The target is a hydrolase of the HAD family, or possibly one domain of it, and the binder is an 84-residue minibinder.

Target sequence: MNKLSFRGKNIIIFDLDGTIVRLPVDWMSLREKLFDEYKKTYRENCSFESISTCLNKIVEKNDEEVLENFFEIIRQYELENIYDNQPIKETIFFLDNLEKFGLSKSVKLAILSLNTRKAILSSLKLAKIIDKFDYIIGREDVRKWKPDPEGILRIQDFYKAKKEEMIYFGDLKKDILTGKSAGIDVFFIADLINFVNKKRGI

Starting binder: SAAEAVARFNFNADADASDALRLLRKLARATGLDDDASSSSSDDDDGVSFSPRAKARIIERLLKSGTLSPDQFEFLKSRFFPPP

This is the structural model for those sequences.
Amino acid sequence: MNKLSFRGKNIIIFDLDGTIVRLPVDWMSLREKLFDEYKKTYRENCSFESISTCLNKIVEKNDEEVLENFFEIIRQYELENIYDNQPIKETIFFLDNLEKFGLSKSVKLAILSLNTRKAILSSLKLAKIIDKFDYIIGREDVRKWKPDPEGILRIQDFYKAKKEEMIYFGDLKKDILTGKSAGIDVFFIADLINFVNKKRGI
Amino acid sequence: SAAEAVARFNFNADADASDALRLLRKLARATGLDDDASSSSSDDDDGVSFSPRAKARIIERLLKSGTLSPDQFEFLKSRFFPPP
Repeated sequence: MNKLSFRGKNIIIFDLDGTIVRLPVDWMSLREKLFDEYKKTYRENCSFESISTCLNKIVEKNDEEVLENFFEIIRQYELENIYDNQPIKETIFFLDNLEKFGLSKSVKLAILSLNTRKAILSSLKLAKIIDKFDYIIGREDVRKWKPDPEGILRIQDFYKAKKEEMIYFGDLKKDILTGKSAGIDVFFIADLINFVNKKRGI
Repeated sequence: SAAEAVARFNFNADADASDALRLLRKLARATGLDDDASSSSSDDDDGVSFSPRAKARIIERLLKSGTLSPDQFEFLKSRFFPPP
């Protein structure tokens, strides 16, 4: 079992939804809308059970204008109730108190999320932590989505970082697969939450 | 019956989206709501598939009829419409 350690870590990457905040999105209604729009556009069915899978079909068609329309639909649904967004206390405490966990002032924080860029930025602003993040990869920024490592590799390239100095936290199995595919240390956010609570004597 | 299928299903953390989909197929058949279920796509299995609206409609109707409890409804909703 891998033990969570920040020794030698200079780049920390976070997922957003379920990791830093809980987004109050009507995922059911969004999928209904995306299904209808896809069928209207292509006269084909895609269920959007995996949103990324159906968006990849649009990428494969090389249809960037349609893809942007689908991003706009997702963005609207993600922003609808953005002010009901709930921060995850233990993650916020970690981000506000990095020095207590042995991390230097020079550590860099990045986001890798399947949420749209505006939803990410709005969530970070509402949680008063937007200024802590140096680089953000949202839905619109890649064309190969989790579990593909594209997003992590872009973060690596941005910082000119070695894989050994990078660590990724997410809440889903696809996040673990993403980190492993990129060859970096990866943990469930539950592991960070437990680490924070243990350090605080809870 | 729909009530029997619900009663036999194990609503716990081990039940995944595939398990939930198998239950939905039984419920659609038992209630005569499988019209949208007959559509298929080339990237799906050969079995019955559902549009998101069909999934939503079936579980909402079963909630209104009392066949699903509110907790069972939320469980199925979470399996069919998770965050990305």

The site includes the target's helical residues W27, M28, R31, E32, F35 and D36, a loop from N45 to S50, and a patch around I51, L114, R139 and K174. Every structure and outcome here is computed, and no binding has been measured. Each candidate is compared with the parent, the best design up to that point.

## Candidate 1

The binder's P83, in its C-terminal loop, rests against target W27. What does P83V do?

Predicted affinity falls sharply, and the binder can no longer be placed reliably. Proline may both stiffen this tail and fit the tryptophan ring in a way valine cannot.

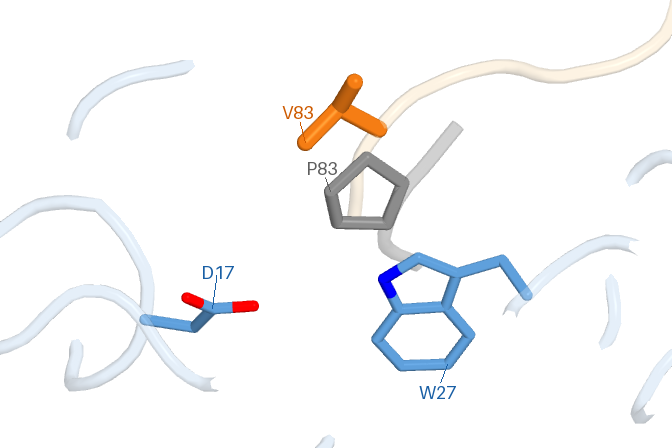
P83V is shown near target D17 and W27, with the old side chain gray, the new one orange and target residues blue. Dashes in these pictures mark polar contacts in a single prediction; a bond that most other predictions lack is treated as absent in the text.

## Candidate 2

Binder S39, in strand 1, grazes target N45, while A56 in helix 3 packs against target M28. How does S39T/A56L fare?

It is disfavored by the calculation and yields no dependable pose. Leucine may be too bulky beside M28, but the two substitutions cannot be judged separately.

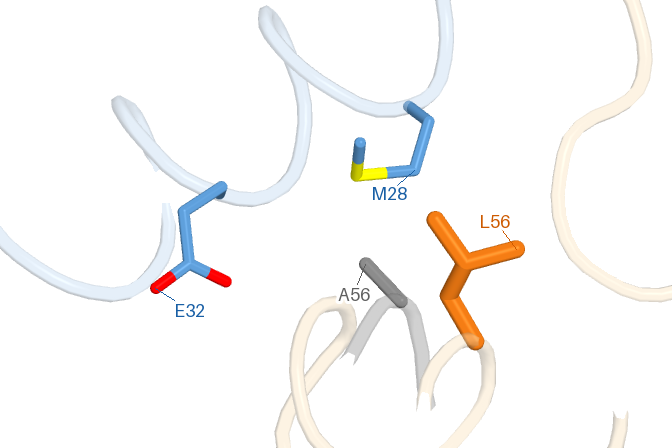
A56L is shown with target M28 and E32.

## Candidate 3

Binder S41, in strand 1, brushes target N45, and the terminal P84 lies against target W27 and L114. What follows from S41E/P84D?

Predicted affinity rises, and this candidate becomes the parent. D84 keeps both contacts, adds target I51, forms salt bridges with target R139 and K174, and makes a backbone hydrogen bond with K174. E41 still only brushes N45, so the likelier source of the gain is the new carboxylate meeting positive charges.

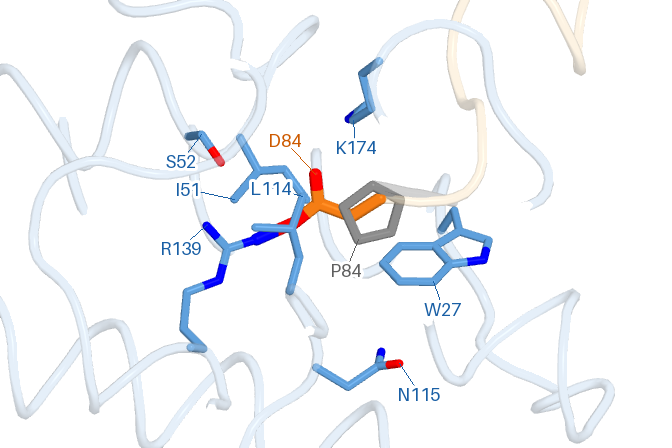
P84D is shown among target W27, I51, S52, L114, N115, R139 and K174.

## Candidate 4

Binder D84 touches target W27, I51 and L114 and pairs with R139 and K174. What happens with D84F?

The substitution is computed to be unfavorable. F84 packs against target D17, W27, L114 and N115 and forms a backbone hydrogen bond with I51, but both salt bridges are gone. Aromatic packing apparently cannot replace the charge pairing.

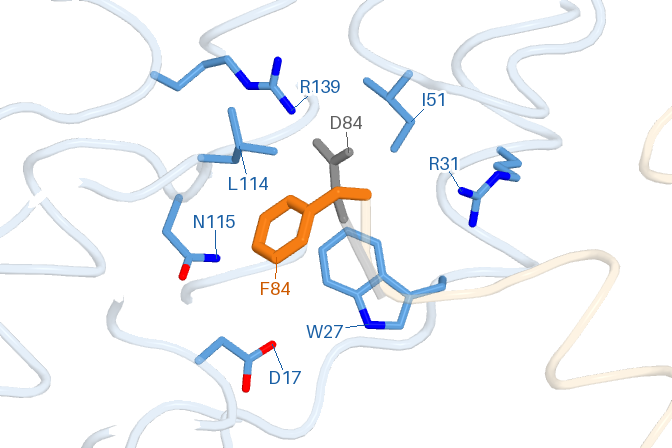
D84F is shown among target D17, W27, R31, I51, L114, N115 and R139.

## Candidate 5

Binder E41 skims target N45, while R53 in helix 3 lies against target E32 and forms a salt bridge with D36. What is the effect of E41D/R53Y?

The pair is predicted to diminish binding. Y53 packs against target E32, F35 and D36, with a hydrogen bond to D36 replacing the salt bridge. D41 makes no lasting contact, and binder D84 loses its salt bridge to target K174. The lost charge pairs may contribute, though neither substitution is tested alone.

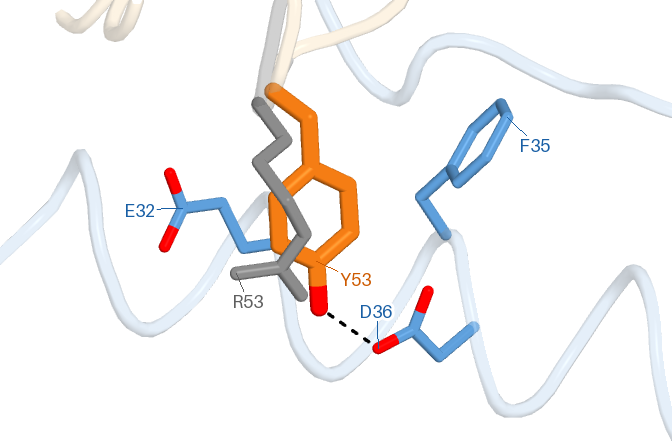
R53Y is shown with target E32, F35 and D36.

## Candidate 6

Binder K55, in helix 3, forms a salt bridge with target E49, and E41 lightly touches target N45. How does E41D/K55M compare with the parent?

Predicted affinity falls steeply. Neither new residue stays in contact with the target. Methionine has roughly lysine's length without its charge, so losing the bridge to E49 is a plausible cause, although E41D may share the cost.

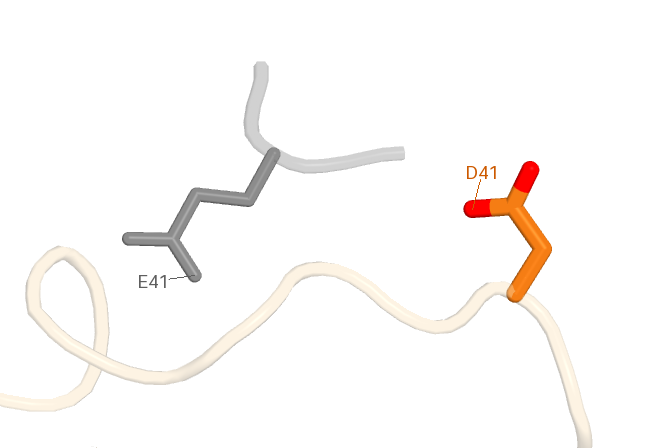
E41D is shown with the old binder laid onto the new pose and no target residue close enough to draw.

## Candidate 7

Binder K55 pairs with target E49, A56 sits against target M28, and F80 in helix 4 grazes target R31. What comes of K55F/A56L/F80G?

The combination is strongly disfavored by the calculation, which finds no trustworthy binding arrangement. Removing the lysine's charge, crowding M28 and loosening a helix with glycine are all possible causes.

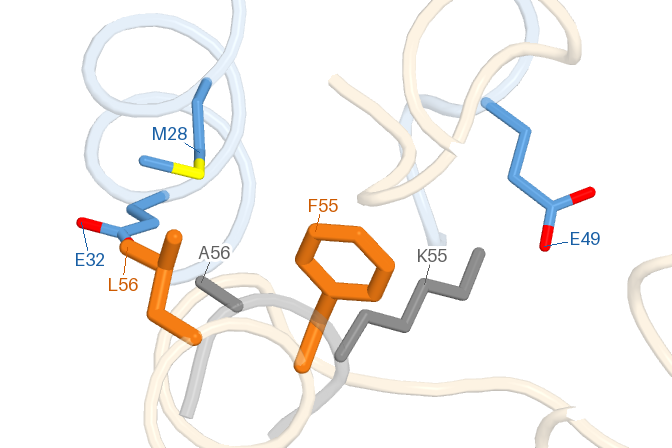
K55F/A56L is shown near target M28, E32 and E49, with the variant laid onto the parent's pose.

## Candidate 8

Binder R53 and K55 form salt bridges with target D36 and E49, respectively. What does R53N/K55L do?

Predicted affinity drops a long way, and the pose becomes uncertain. Helix 3 gives up two positive charges facing acidic residues, which probably weakens its hold on the target.

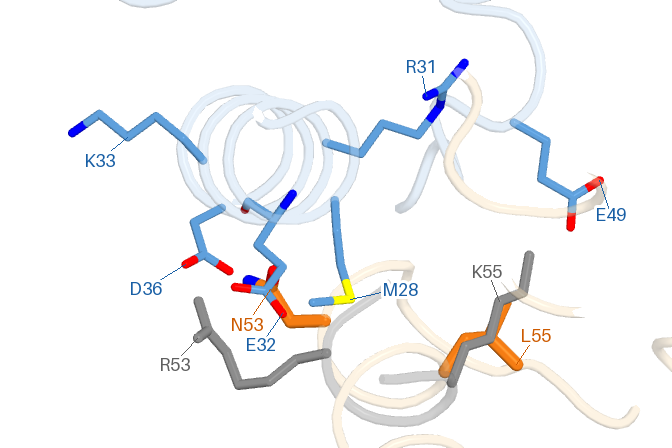
R53N/K55L is shown near target M28, R31, E32, K33, D36 and E49, with the variant laid onto the parent's pose.

## Candidate 9

Binder R53 rests on target E32 and pairs with D36. How does R53H fare on its own?

It is predicted to boost binding and is carried forward. H53 packs against target E32, F35 and D36 and hydrogen-bonds to D36, so a salt bridge is evidently not essential here. The compact polar ring may fit especially well, but Y53 reached the same residues, and contacts alone do not explain the difference.

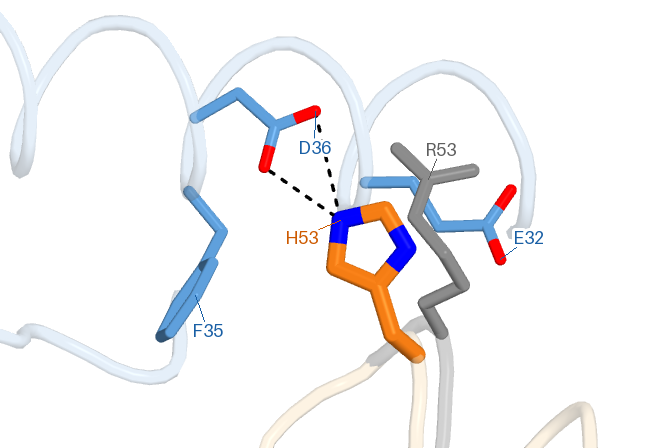
R53H is shown with target E32, F35 and D36.

## Candidate 10

Binder S40, in strand 1, brushes target N45, while H53 contacts target E32 and F35 and hydrogen-bonds to D36. What results from S40V/H53P?

Predicted affinity is essentially unchanged, and the parent stays. P53 keeps E32 and F35 but loses D36, and V40 finds no stable partner. Binder A56 gains contact with target E32, while D84 loses target L114. Proline may be tolerated because it sits near the start of helix 3, or the two substitutions may offset each other.

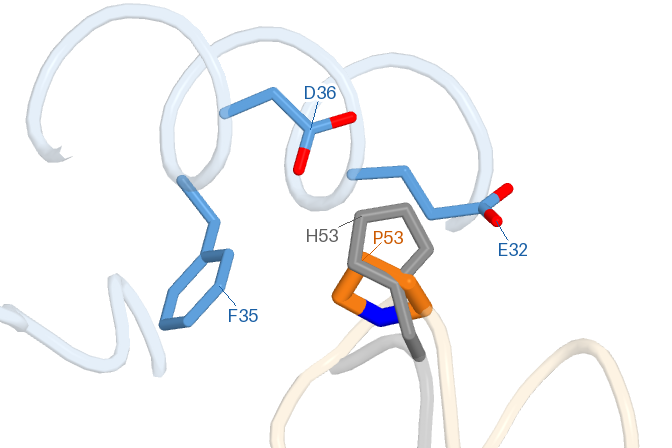
H53P is shown with target E32, F35 and D36.

## Candidate 11

The binder's loop residue S38 has no regular target contact, S40 grazes target N45, and S49 in strand 2 just reaches target E49. What is the effect of S38E/S40V/S49T?

The trio is favored by the calculation and becomes the parent. V40 now packs against target F35, N45 and S47, T49 packs against and hydrogen-bonds to target E49, and E38 skims F35. Valine and threonine both suit strands and offer more surface than serine, which may help. No single substitution can take the credit, and V40 made no such contacts in candidate 10.

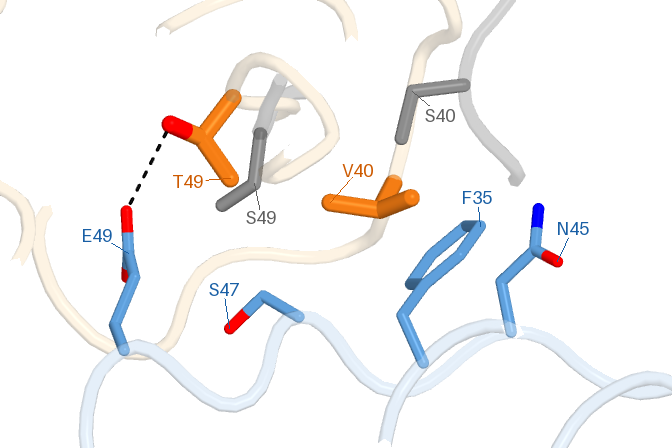
S40V/S49T is shown with target F35, N45, S47 and E49.

## Candidate 12

In this parent, binder D84 contacts target W27, I51 and L114, with a salt bridge to R139 and a backbone hydrogen bond with K174. What happens when D84P restores the starting residue?

The reversal is computed to be highly unfavorable. P84 retains only W27 and L114. This isolates position 84 and supports the inference that aspartate's polar contacts drove the gain in candidate 3.

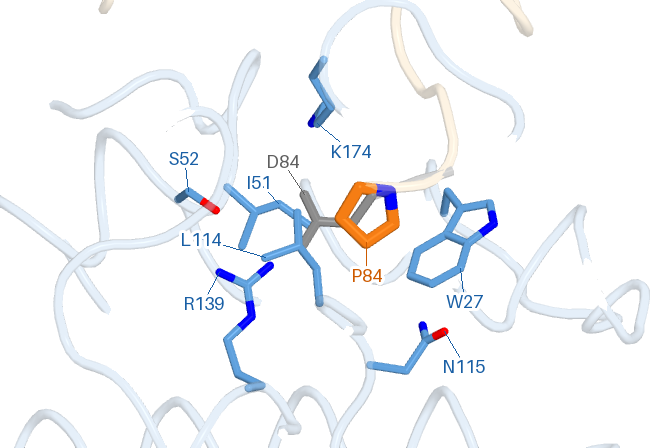
D84P is shown among target W27, I51, S52, L114, N115, R139 and K174.

## Candidate 13

Binder E60, in helix 3, lightly touches target M28, while P82 in the tail packs against target R31 and hydrogen-bonds to it through the backbone. How does E60A/P82V fare?

It is predicted to diminish binding greatly, leaving no reliable pose. Proline may hold the backbone in position for R31, echoing the result at P83, but a contribution from E60A cannot be excluded.

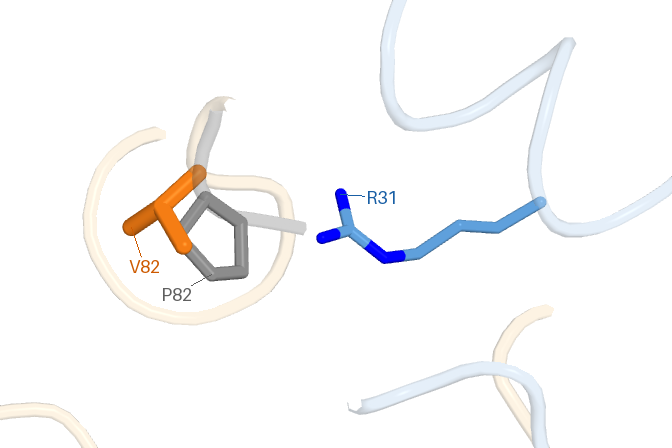
P82V is shown with target R31.

## Candidate 14

Binder H53 hydrogen-bonds to target E32 and D36 and touches F35, while D84 pairs with target R139 and contacts W27, I51, L114 and K174. What follows from H53Y/D84N?

Predicted affinity falls. Y53 keeps the packing and the bond to D36 but loses the hydrogen bonds to E32. N84 offers R139 a hydrogen bond in place of the salt bridge and lets go of I51 and K174. Either loss could matter, and the second fits a preference for negative charge at the terminus.

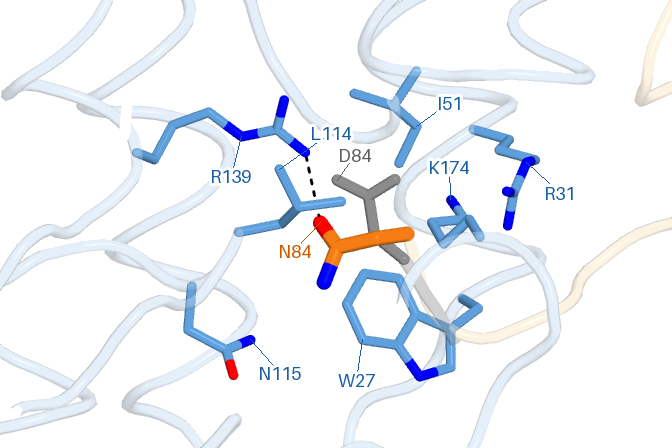
D84N is shown among target W27, R31, I51, L114, N115, R139 and K174.

## Candidate 15

Binder E41 now skims target S47, and the loop residue D43 grazes target T53. What does E41A/D43R do?

The calculation heavily disfavors the pair and cannot settle on a pose. Such faint original contacts do not explain so large an effect. Removing two negative charges and adding a positive one might alter the shape of this binder segment.

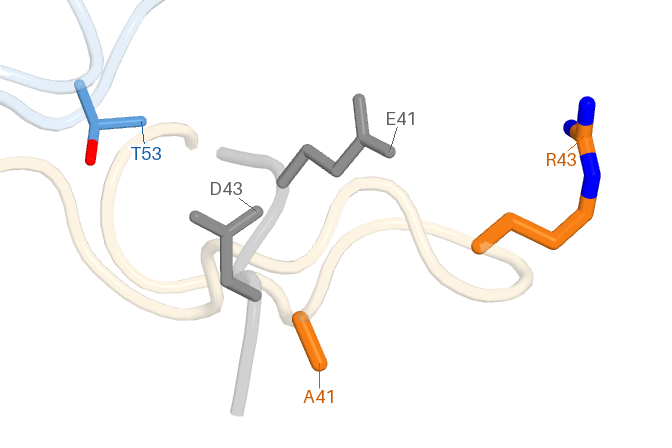
E41A/D43R is shown near target T53, with the variant laid onto the parent's pose.

## Candidate 16

Binder T49 packs against target E49 and hydrogen-bonds to it. How does T49R compare?

It is computed to be unfavorable, even though R49 forms a salt bridge with E49. Binder S39 gains a backbone hydrogen bond with target N45, but H53 loses its bond to the backbone of target E32. Threonine's close fit may be worth more than another positive charge for a glutamate that binder K55 already serves.

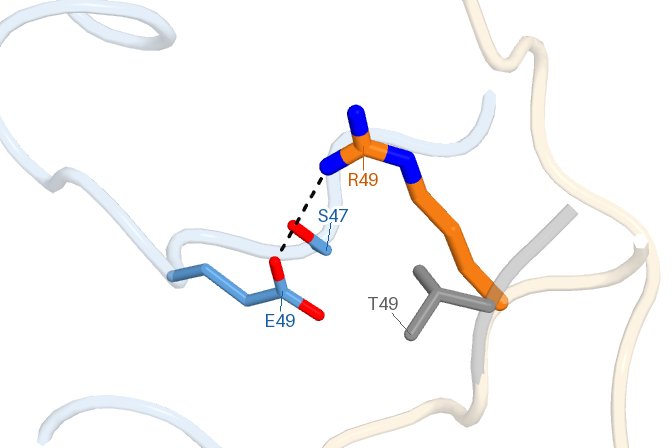
T49R is shown with target S47 and E49.

## Candidate 17

Binder A5, in helix 1, makes no sustained target contact, and E60 brushes target M28. What comes of A5L/E60R?

Predicted affinity rises, and both substitutions are kept. L5 remains off the interface, and R60 only grazes target M28 and E32, while binder D43 gains hydrogen bonds to the backbone of target S47 and F48. A positive charge near E32 may help, or the effect may be indirect, since the new side chains' own contacts explain little.

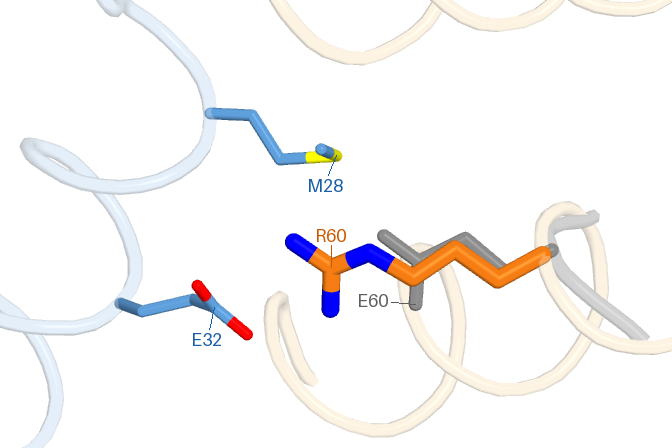
E60R is shown with target M28 and E32.

## The best design

Candidate 17 is the best overall, carrying A5L/S38E/S40V/S41E/S49T/R53H/E60R/P84D. Its predicted affinity is far above that of the starting binder, and its interface is modelled with confidence.

Final binder: SAAELVARFNFNADADASDALRLLRKLARATGLDDDAESVESDDDDGVTFSPHAKARIIRRLLKSGTLSPDQFEFLKSRFFPPD

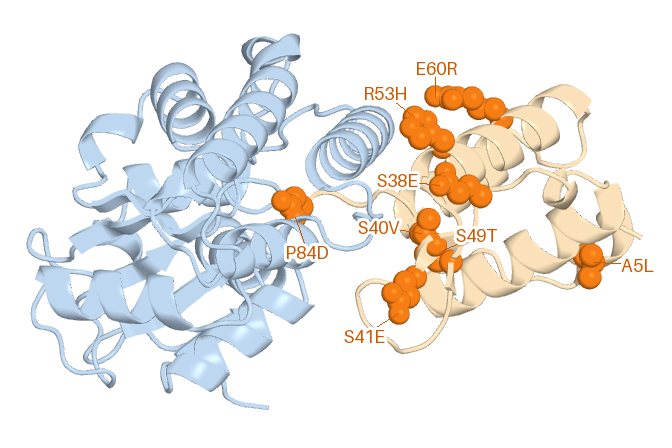
The final complex is shown with the target pale blue, the binder pale orange and side chains that differ from the start as orange spheres.

## What the target wants

The predictions favor a binder tail that lies against target W27 and R31, using F81, P82 and P83, and ends in a negative side chain. Aspartate at binder position 84 pairs with target R139 and outperforms both proline and phenylalanine.

On binder helix 3, they favor P52 against target R31, E32, F35 and S47, and a compact polar histidine at 53 beside target E32 and D36. Every candidate that replaces K55, which pairs with target E49, or enlarges A56 beside target M28 is disfavored, though always with other substitutions present.

Along the target's loop, the favored design places a hydrophobic V40 against target F35, N45 and S47, and a short hydrogen-bonding T49 against target E49. Binder D43 bonds to that loop's backbone, and E38 pairs with target K39.

The calculations argue against a neutral side chain at binder position 84, valine in place of the tail prolines, and arginine at 49. Less certainly, they also discourage removing the charge at 55, adding bulk at 56 and reversing the charge at 43.